Biochemist: The target is a DUF7344 domain-containing protein from Halobacteriales: MSEQTGTENIDVSAAFDLLRDARRRGVIYTVKRNGRTSVSELARRIAAWQSTDGDDAPDRDTVETSLVHAHLPKLDDAGVVEYDREEGTVEFTETTSDLDPLLERTREREPTLVRAARTTNLERALEI

The starting design is a 93-residue minibinder: SKRKELIELAKRLDEVMEKLEEKFGDSDKSNELYREPNMLYEAIESRKGSKKEEAEKRREKFLKVAREKFDENDEDIQEALKILEEIEKVVSR

In silico complex, binder last:
């Protein structure tokens, strides 16, 4: 048994399970920064981030499929985001903040994923 | 010219937010500040709701976070608050 890594982490263990997947972390960073976003925008951001890691990066449709069928339902069931399947929207909740202790650590180690989450929309929205 | 005013204010706000990010980083604490302008951007894009009420709410929450977790008197925080107030005035006309 791995007692050297033993911690008081019942809540931390649940949070760690949610955060073990890079795409789920990307979702969380995006909603924490932007408040609300769409599934298609999440797929675009994550696919773009993963394409900078190599030539074998998945396309947007593959990322979107994983978000819709695996990652967003898991985050929504935990209350970490609000996922509206009909509108295709994903929104920050106050429960997202329960992940903050772990997110301080992960943000330091993946700045390119964190940067992918940072895009502002106001200039684009006003131009439309 | 309301739309032109909002575009110019948005560019100014984005410049200030870049300075805030350089100063405070990209942490969960600092995202409490950054989120408020971003949610305002979403509300201005949305066809639902009152843009006046949303602009007021975003400015008030930005100020609350600034007072509670940052230095409210920071020059870049003050500039962001001024721009948020200007946006609120424009959407209220």
């Amino acid at each position: 048994m791995s007692e050297q890594t033993g911690t008081e982490n019942i809540d931390v263990s649940a949070a760690f399970d949610l955060l073990r997947d890079a795409r789920r972390r990307g979702v969380i960073y995006t909603v924490k920064r932007n408040g609300r976003t769409s599934v298609s925008e999440l797929a675009r951001r994550i696919a773009a981030w993963q394409s900078t890691d190599g030539d074998d990066a998945p396309d947007r449709d593959t990322v979107e499929t994983s978000l819709v069928h695996a990652h967003l339902p898991k985050l929504d069931d935990a209350g970490v985001v609000e996922y509206d399947r009909e509108e295709g929207t994903v929104e920050f909740t106050e429960t997202t903040s329960d992940l903050d202790p772990l997110l301080e650590r992960t943000r330091e180690r993946e700045p390119t994923l964190v940067r992918a989450a940072r895009t502002t929309n106001l200039e684009r929205a006003l131009e439309i | 010219s309301k739309r032109k005013e909002l575009i110019e204010l948005a560019k100014r706000l984005d410049e200030v937010m870049e300075k805030l990010e350089e100063k405070f980083g990209d942490s969960d604490k600092s995202n409490e500040l950054y989120r408020e302008p971003n949610m305002l951007y979403e509300a201005i894009e949305s066809r639902k709701g009152s843009k006046k009420e949303e602009a007021e709410k975003r400015r008030e929450k930005f100020l609350k976070v600034a007072r509670e977790k940052f230095d409210e008197n920071d020059e870049d925080i003050q500039e962001a608050l001024k721009i948020l107030e200007e946006i609120e005035k424009v959407v209220s006309r």

Where do they meet?

Structural biologist: Mainly around target residues K32 to G35 and the nearby R107 and R118, a positively charged patch facing the binder's first two helices and their connecting loop. All structures and outcomes here are computer predictions, with nothing measured in a lab.

Biochemist: With that design as the parent sequence, what does R35K do?

Structural biologist: The predicted effect is negative. R35, in helix 2, hydrogen-bonds to the backbone of target K32 and rests against G35 and F92. Lysine keeps the charge but yields no reliable pose, suggesting that arginine's reach or flat guanidinium group matters.

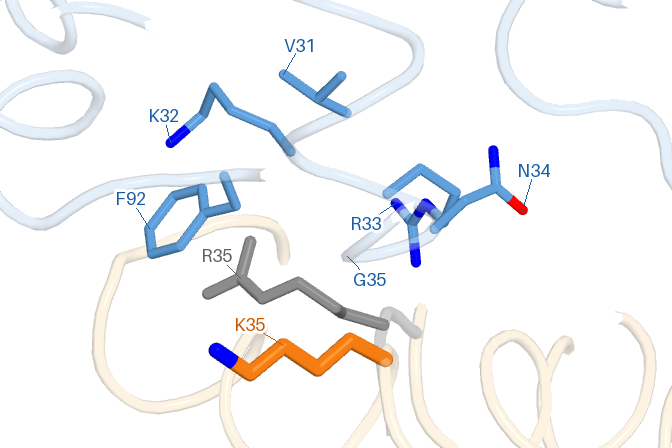
R35K near target K32, G35 and F92, with the old side chain gray, the new one orange and target residues blue. Here and below, any dashes link polar atoms that lie close in one sampled model; some don't hold up in repeat predictions, and the text doesn't count them.

Biochemist: What about E21R+Y34A?

Structural biologist: The predicted effect is neutral. In helix 1, E21 gives up salt bridges to target R33 and R118 for an arginine lying against the like-charged R118. In helix 2, alanine still touches target R33, as Y34 does. A new contact between binder D14 and target T120 may partly compensate. Neither replacement is kept.

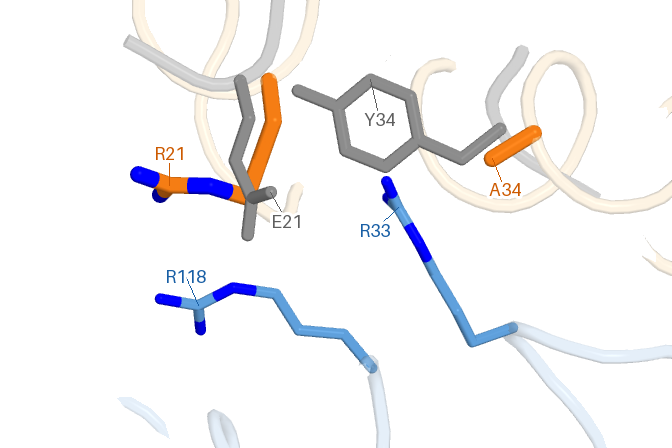
E21R+Y34A beside target R33 and R118.

Biochemist: And D26S+N31G?

Structural biologist: This mutant underperforms badly in silico. Loop residue D26 forms salt bridges with target R33 and R107, while N31 in helix 2 touches that same R33. The mutant cannot be placed confidently. Lost charge or a helix loosened by glycine could each be responsible.

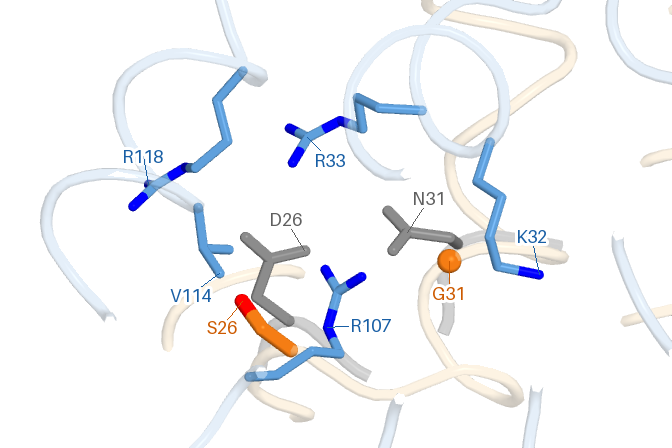
D26S+N31G laid onto the parent's pose, near target R33, R107 and R118.

Biochemist: How does D26T+R35E fare?

Structural biologist: Its predicted effect is strongly negative, and no dependable pose emerges. Threonine cannot reproduce D26's salt bridges, and glutamate cannot donate R35's hydrogen bond to the target backbone. Both losses plausibly contribute.

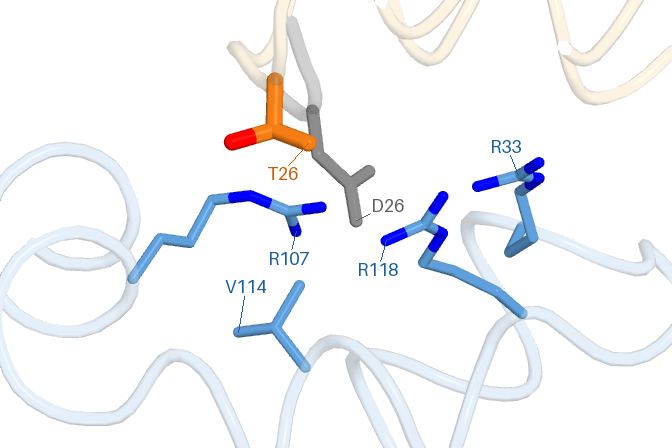
D26T laid onto the parent's pose, near target R33, R107 and R118.

Biochemist: What happens with N31D?

Structural biologist: It outperforms the parent sequence in silico and is carried forward. Asparagine only touches target R33, whereas aspartate also meets K32 and forms a salt bridge with R107. Adding negative charge at almost the same size seems to suit this basic patch, even though binder Y41 and E45 lose contact with target N121 and A125, respectively.

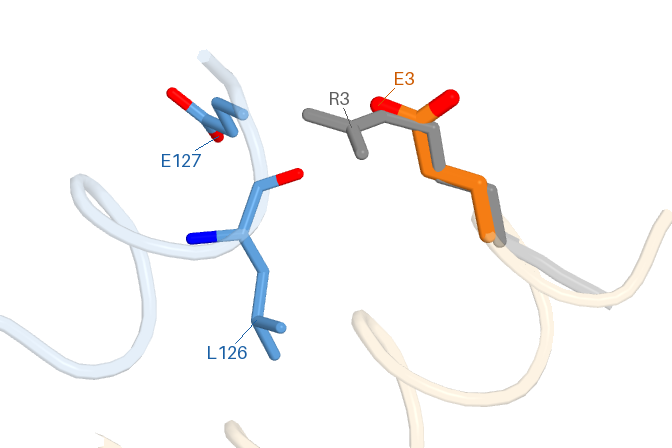
R3E, discussed below, with the old binder laid onto the new pose.

Biochemist: And R3E+K11H?

Structural biologist: That mutant comes before N31D in the series and is compared with the starting design: its predicted effect is neutral, and it is not kept. In helix 1, position 3 loses contact with target I128, while H11 gains a hydrogen bond to target E123, where lysine has no stable partner. These may offset each other. N31D then supplies the new parent sequence.

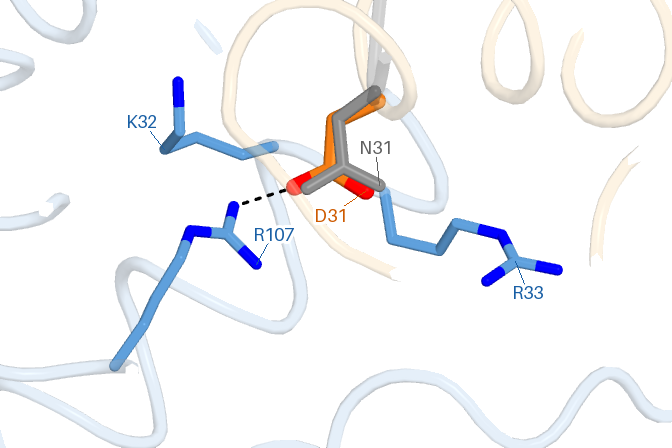
N31D beside target K32, R33 and R107.

Biochemist: On that parent sequence, what does N38D+Y41M do?

Structural biologist: It underperforms by a wide margin in silico. In helix 2, N38 hydrogen-bonds to target N34 and the backbone of R33, and Y41 leans on target L122. The mutant has no trustworthy pose. It lacks both an amide donor and an aromatic ring, and their effects cannot be separated.

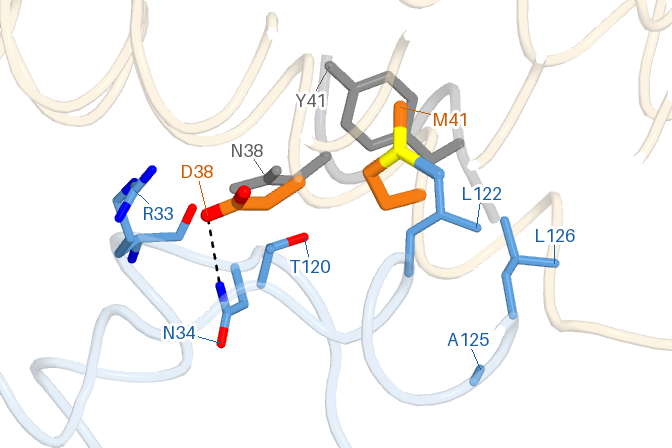
N38D+Y41M near target R33, N34 and L122.

Biochemist: What about E42Q+E45L?

Structural biologist: The predicted effect is strongly positive, and both helix 2 replacements join the parent sequence. E42 only grazes target R36, but Q42 hydrogen-bonds to the backbone of target N34 and R36, probably because an amide can donate hydrogen bonds. E45 has no lasting contact, and L45 just brushes target A125. The contacts point toward glutamine, but neither replacement appears alone.

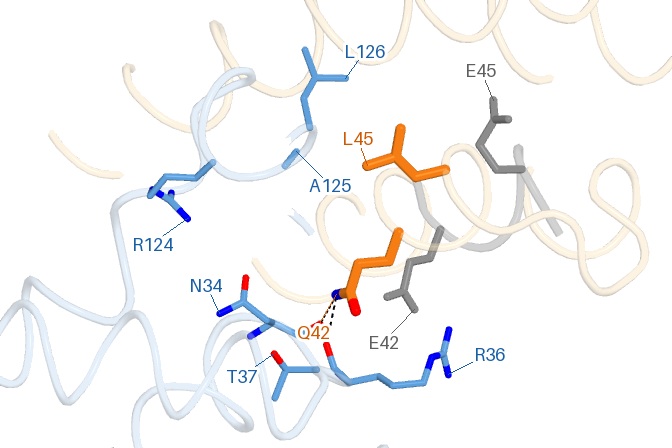
E42Q+E45L near target N34, R36 and A125.

Biochemist: And D26S+N38D?

Structural biologist: It underperforms in silico. Position 26 trades salt bridges with target R33 and R118 for a hydrogen bond to R107. Position 38 gains a salt bridge to target R33 but loses its hydrogen bond to that residue's backbone, and the binder shifts. The new charge pair apparently cannot cover the losses.

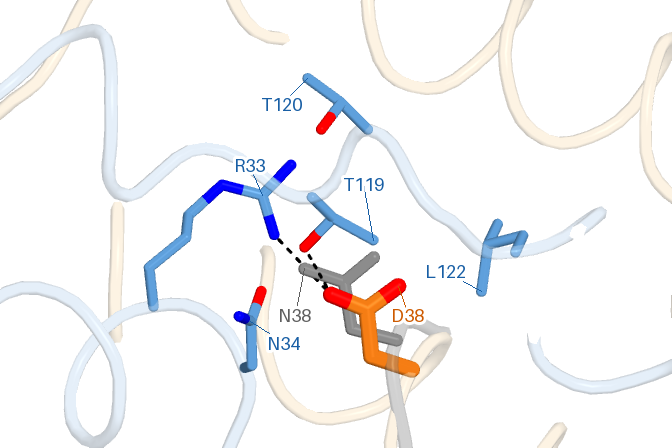
N38D near target R33, N34 and T120.

Biochemist: How does D28K+M39K compare?

Structural biologist: The predicted effect is large and negative. In helix 2, D28 pairs with target K32 and R107, whereas K28 touches target S97. M39 lies against target G35 and R36, whereas K39 scarcely reaches target N34. The binder repositions, perhaps because the basic patch repels the added lysines.

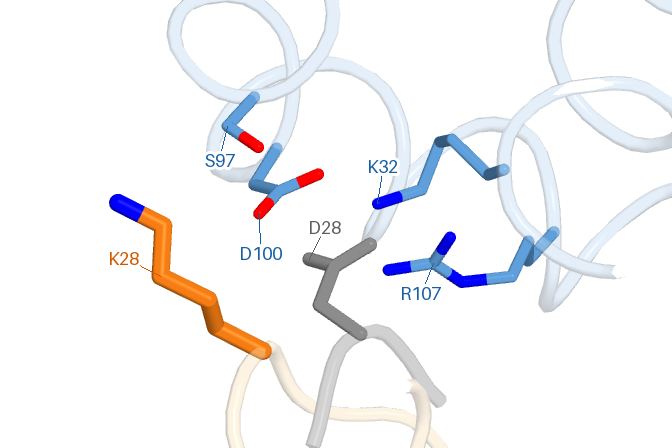
D28K among target K32, S97, D100 and R107.

Biochemist: What comes of M17E+S30L?

Structural biologist: This mutant outperforms in silico and becomes the parent sequence. Neither original residue consistently contacts the target. Now E17 in helix 1 forms a salt bridge with target R33, and L30 in helix 2 nestles against that arginine. Binder A10 and D14 also gain contacts with target N121. Charge pairing and nonpolar packing may both help.

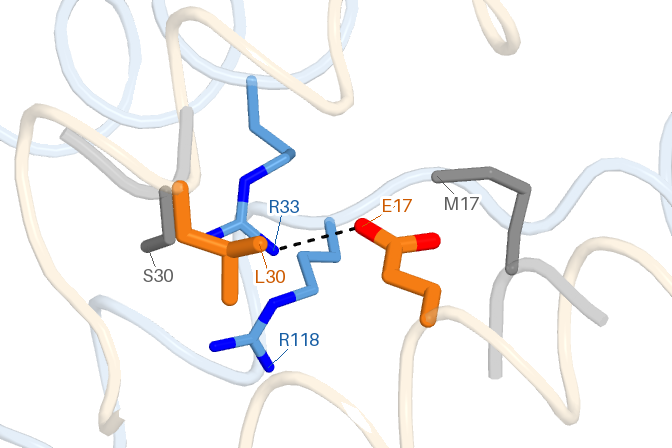
M17E+S30L beside target R33 and R118.

Biochemist: And D14L+R35Y?

Structural biologist: It underperforms severely in silico, leaving the pose uncertain. D14, in helix 1, hydrogen-bonds to target N121 and the backbone of L122, which a leucine side chain cannot do. Tyrosine may also fit poorly where R35 meets the backbone of target K32. Either could explain the drop.

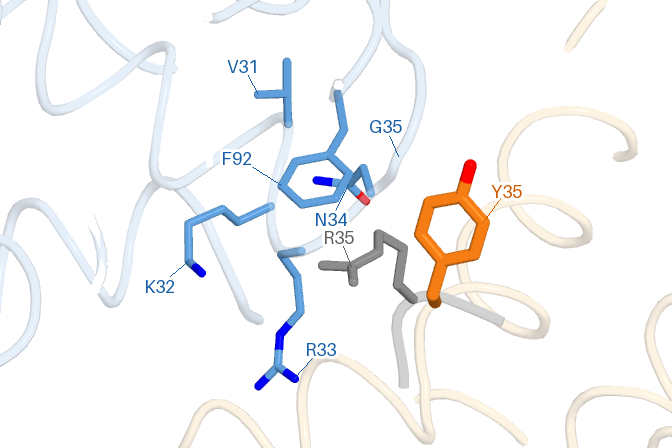
R35Y near target K32, G35 and F92.

Biochemist: What does Y34E do?

Structural biologist: The predicted effect is negative. Glutamate lies against target R33, which tyrosine now only skims, but forms no salt bridge. Meanwhile binder E21 loses its bridge to R33, and binder N38 its hydrogen bond to target N121. Another acid may disturb the arrangement around an already well-paired arginine.

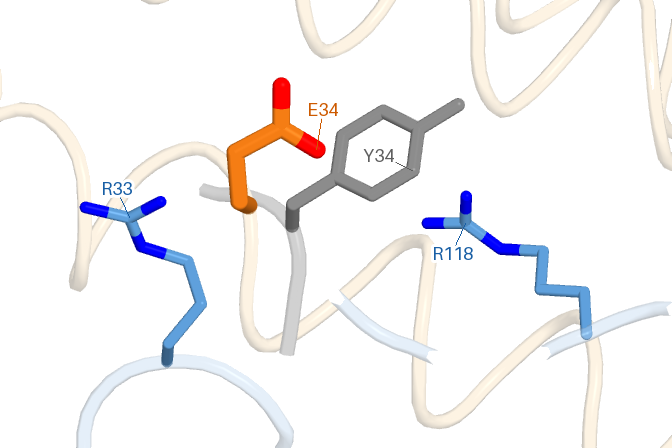
Y34E beside target R33 and R118.

Biochemist: How about L13R?

Structural biologist: It underperforms in silico. This helix 1 position makes only glancing contact, with target N121 before and T120 after. Its binder neighbors A10 and D14 lose contacts with those residues, so arginine may unsettle the local fit.

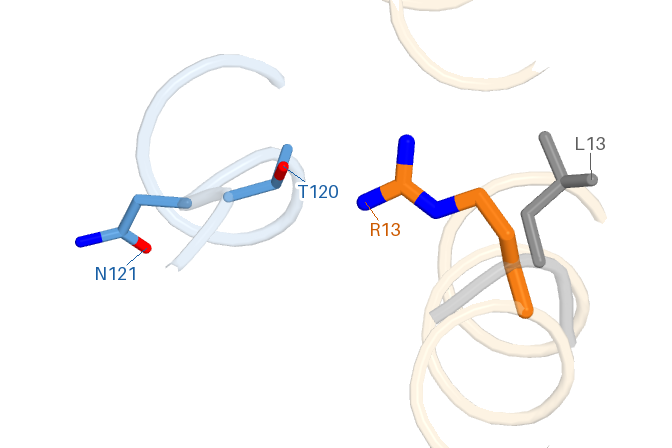
L13R near target T120 and N121.

Biochemist: And D28K by itself?

Structural biologist: The predicted effect is negative. Lysine relieves the like-charge encounter with target D100 and forms a salt bridge there, but gives up those to target K32 and R107. The basic partners seem to matter more.

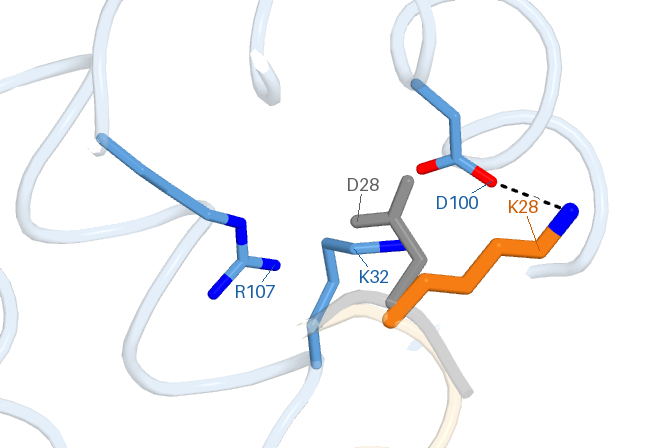
D28K among target K32, D100 and R107.

Biochemist: What happens with L6G?

Structural biologist: It roughly matches the parent sequence in silico and is not kept. Helix 1 loses the leucine's contact with target I128, while binder A10 and K11 settle against target L122. That leucine contact looks dispensable.

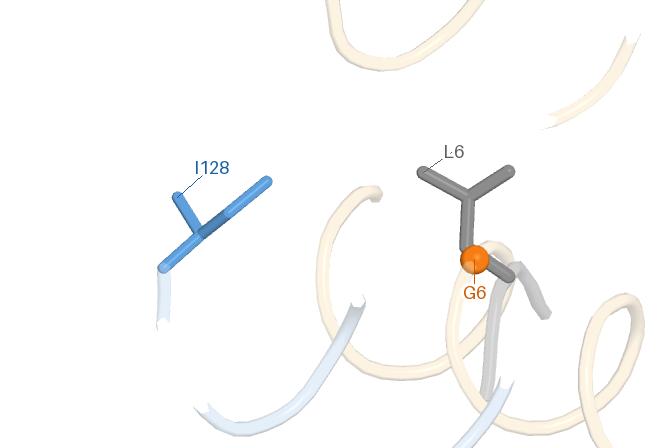
L6G near target I128.

Biochemist: And R3L+Y34I?

Structural biologist: The mutant underperforms in silico. L3 still touches target I128 but lacks arginine's hydrogen bond to its backbone. I34 meets target R33, while binder L30 loses contact with it. Other mutants tolerate replacements at both positions, so competition between I34 and L30 is only a tentative explanation.

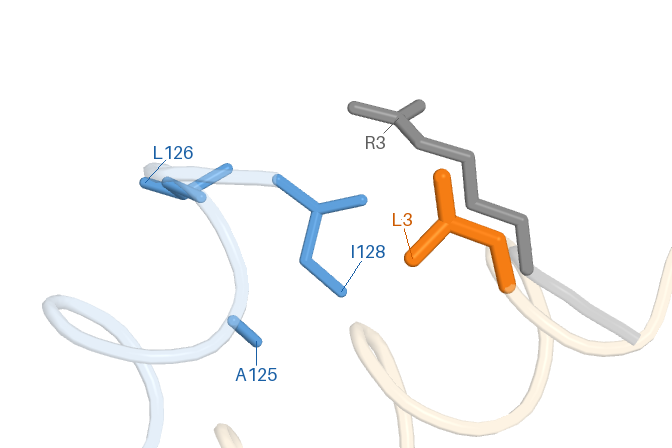
R3L near target A125, L126 and I128.

Biochemist: Which design ranks highest overall?

Structural biologist: The one carrying M17E+S30L+N31D+E42Q+E45L, which far outperforms the start in silico and has a confidently predicted interface: SKRKELIELAKRLDEVEEKLEEKFGDSDKLDELYREPNMLYQAILSRKGSKKEEAEKRREKFLKVAREKFDENDEDIQEALKILEEIEKVVSR

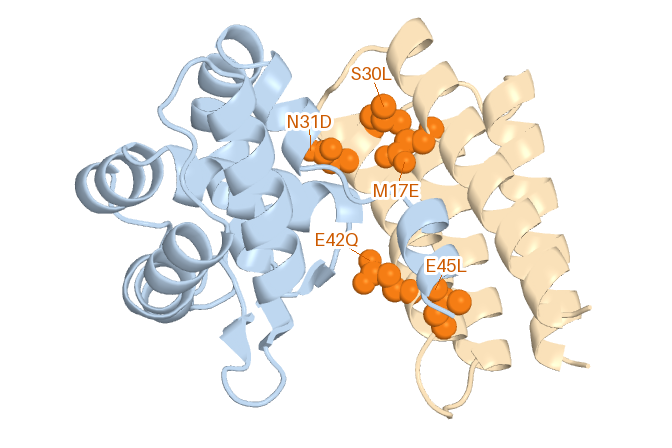
The final complex, with the target pale blue, the binder pale orange and side chains that differ from the start as orange spheres.

Biochemist: So what does this target want from a binder?

Structural biologist: The predictions favor acidic side chains at binder positions 17, 21, 26, 28 and 31, facing target K32, R33, R107 and R118, although position 21 shows some tolerance. They also favor hydrogen bonds to the target backbone from K32 to R36, supplied by binder R35, N38 and Q42. Around these, binder D14 provides polar contacts near target N121, and binder L30, M39, Y41 and L45 provide packing. Several of these preferences rest on paired replacements.

The predictions disfavor replacing R35, even with lysine, and placing lysine at 28 or arginine at 13. Mutants lacking D26 or N38 also rank lower, though each carries a second replacement. Negative charge is favored only where it fits: aspartate at 31 finds a salt bridge, while glutamate at 34 finds none and costs an existing one.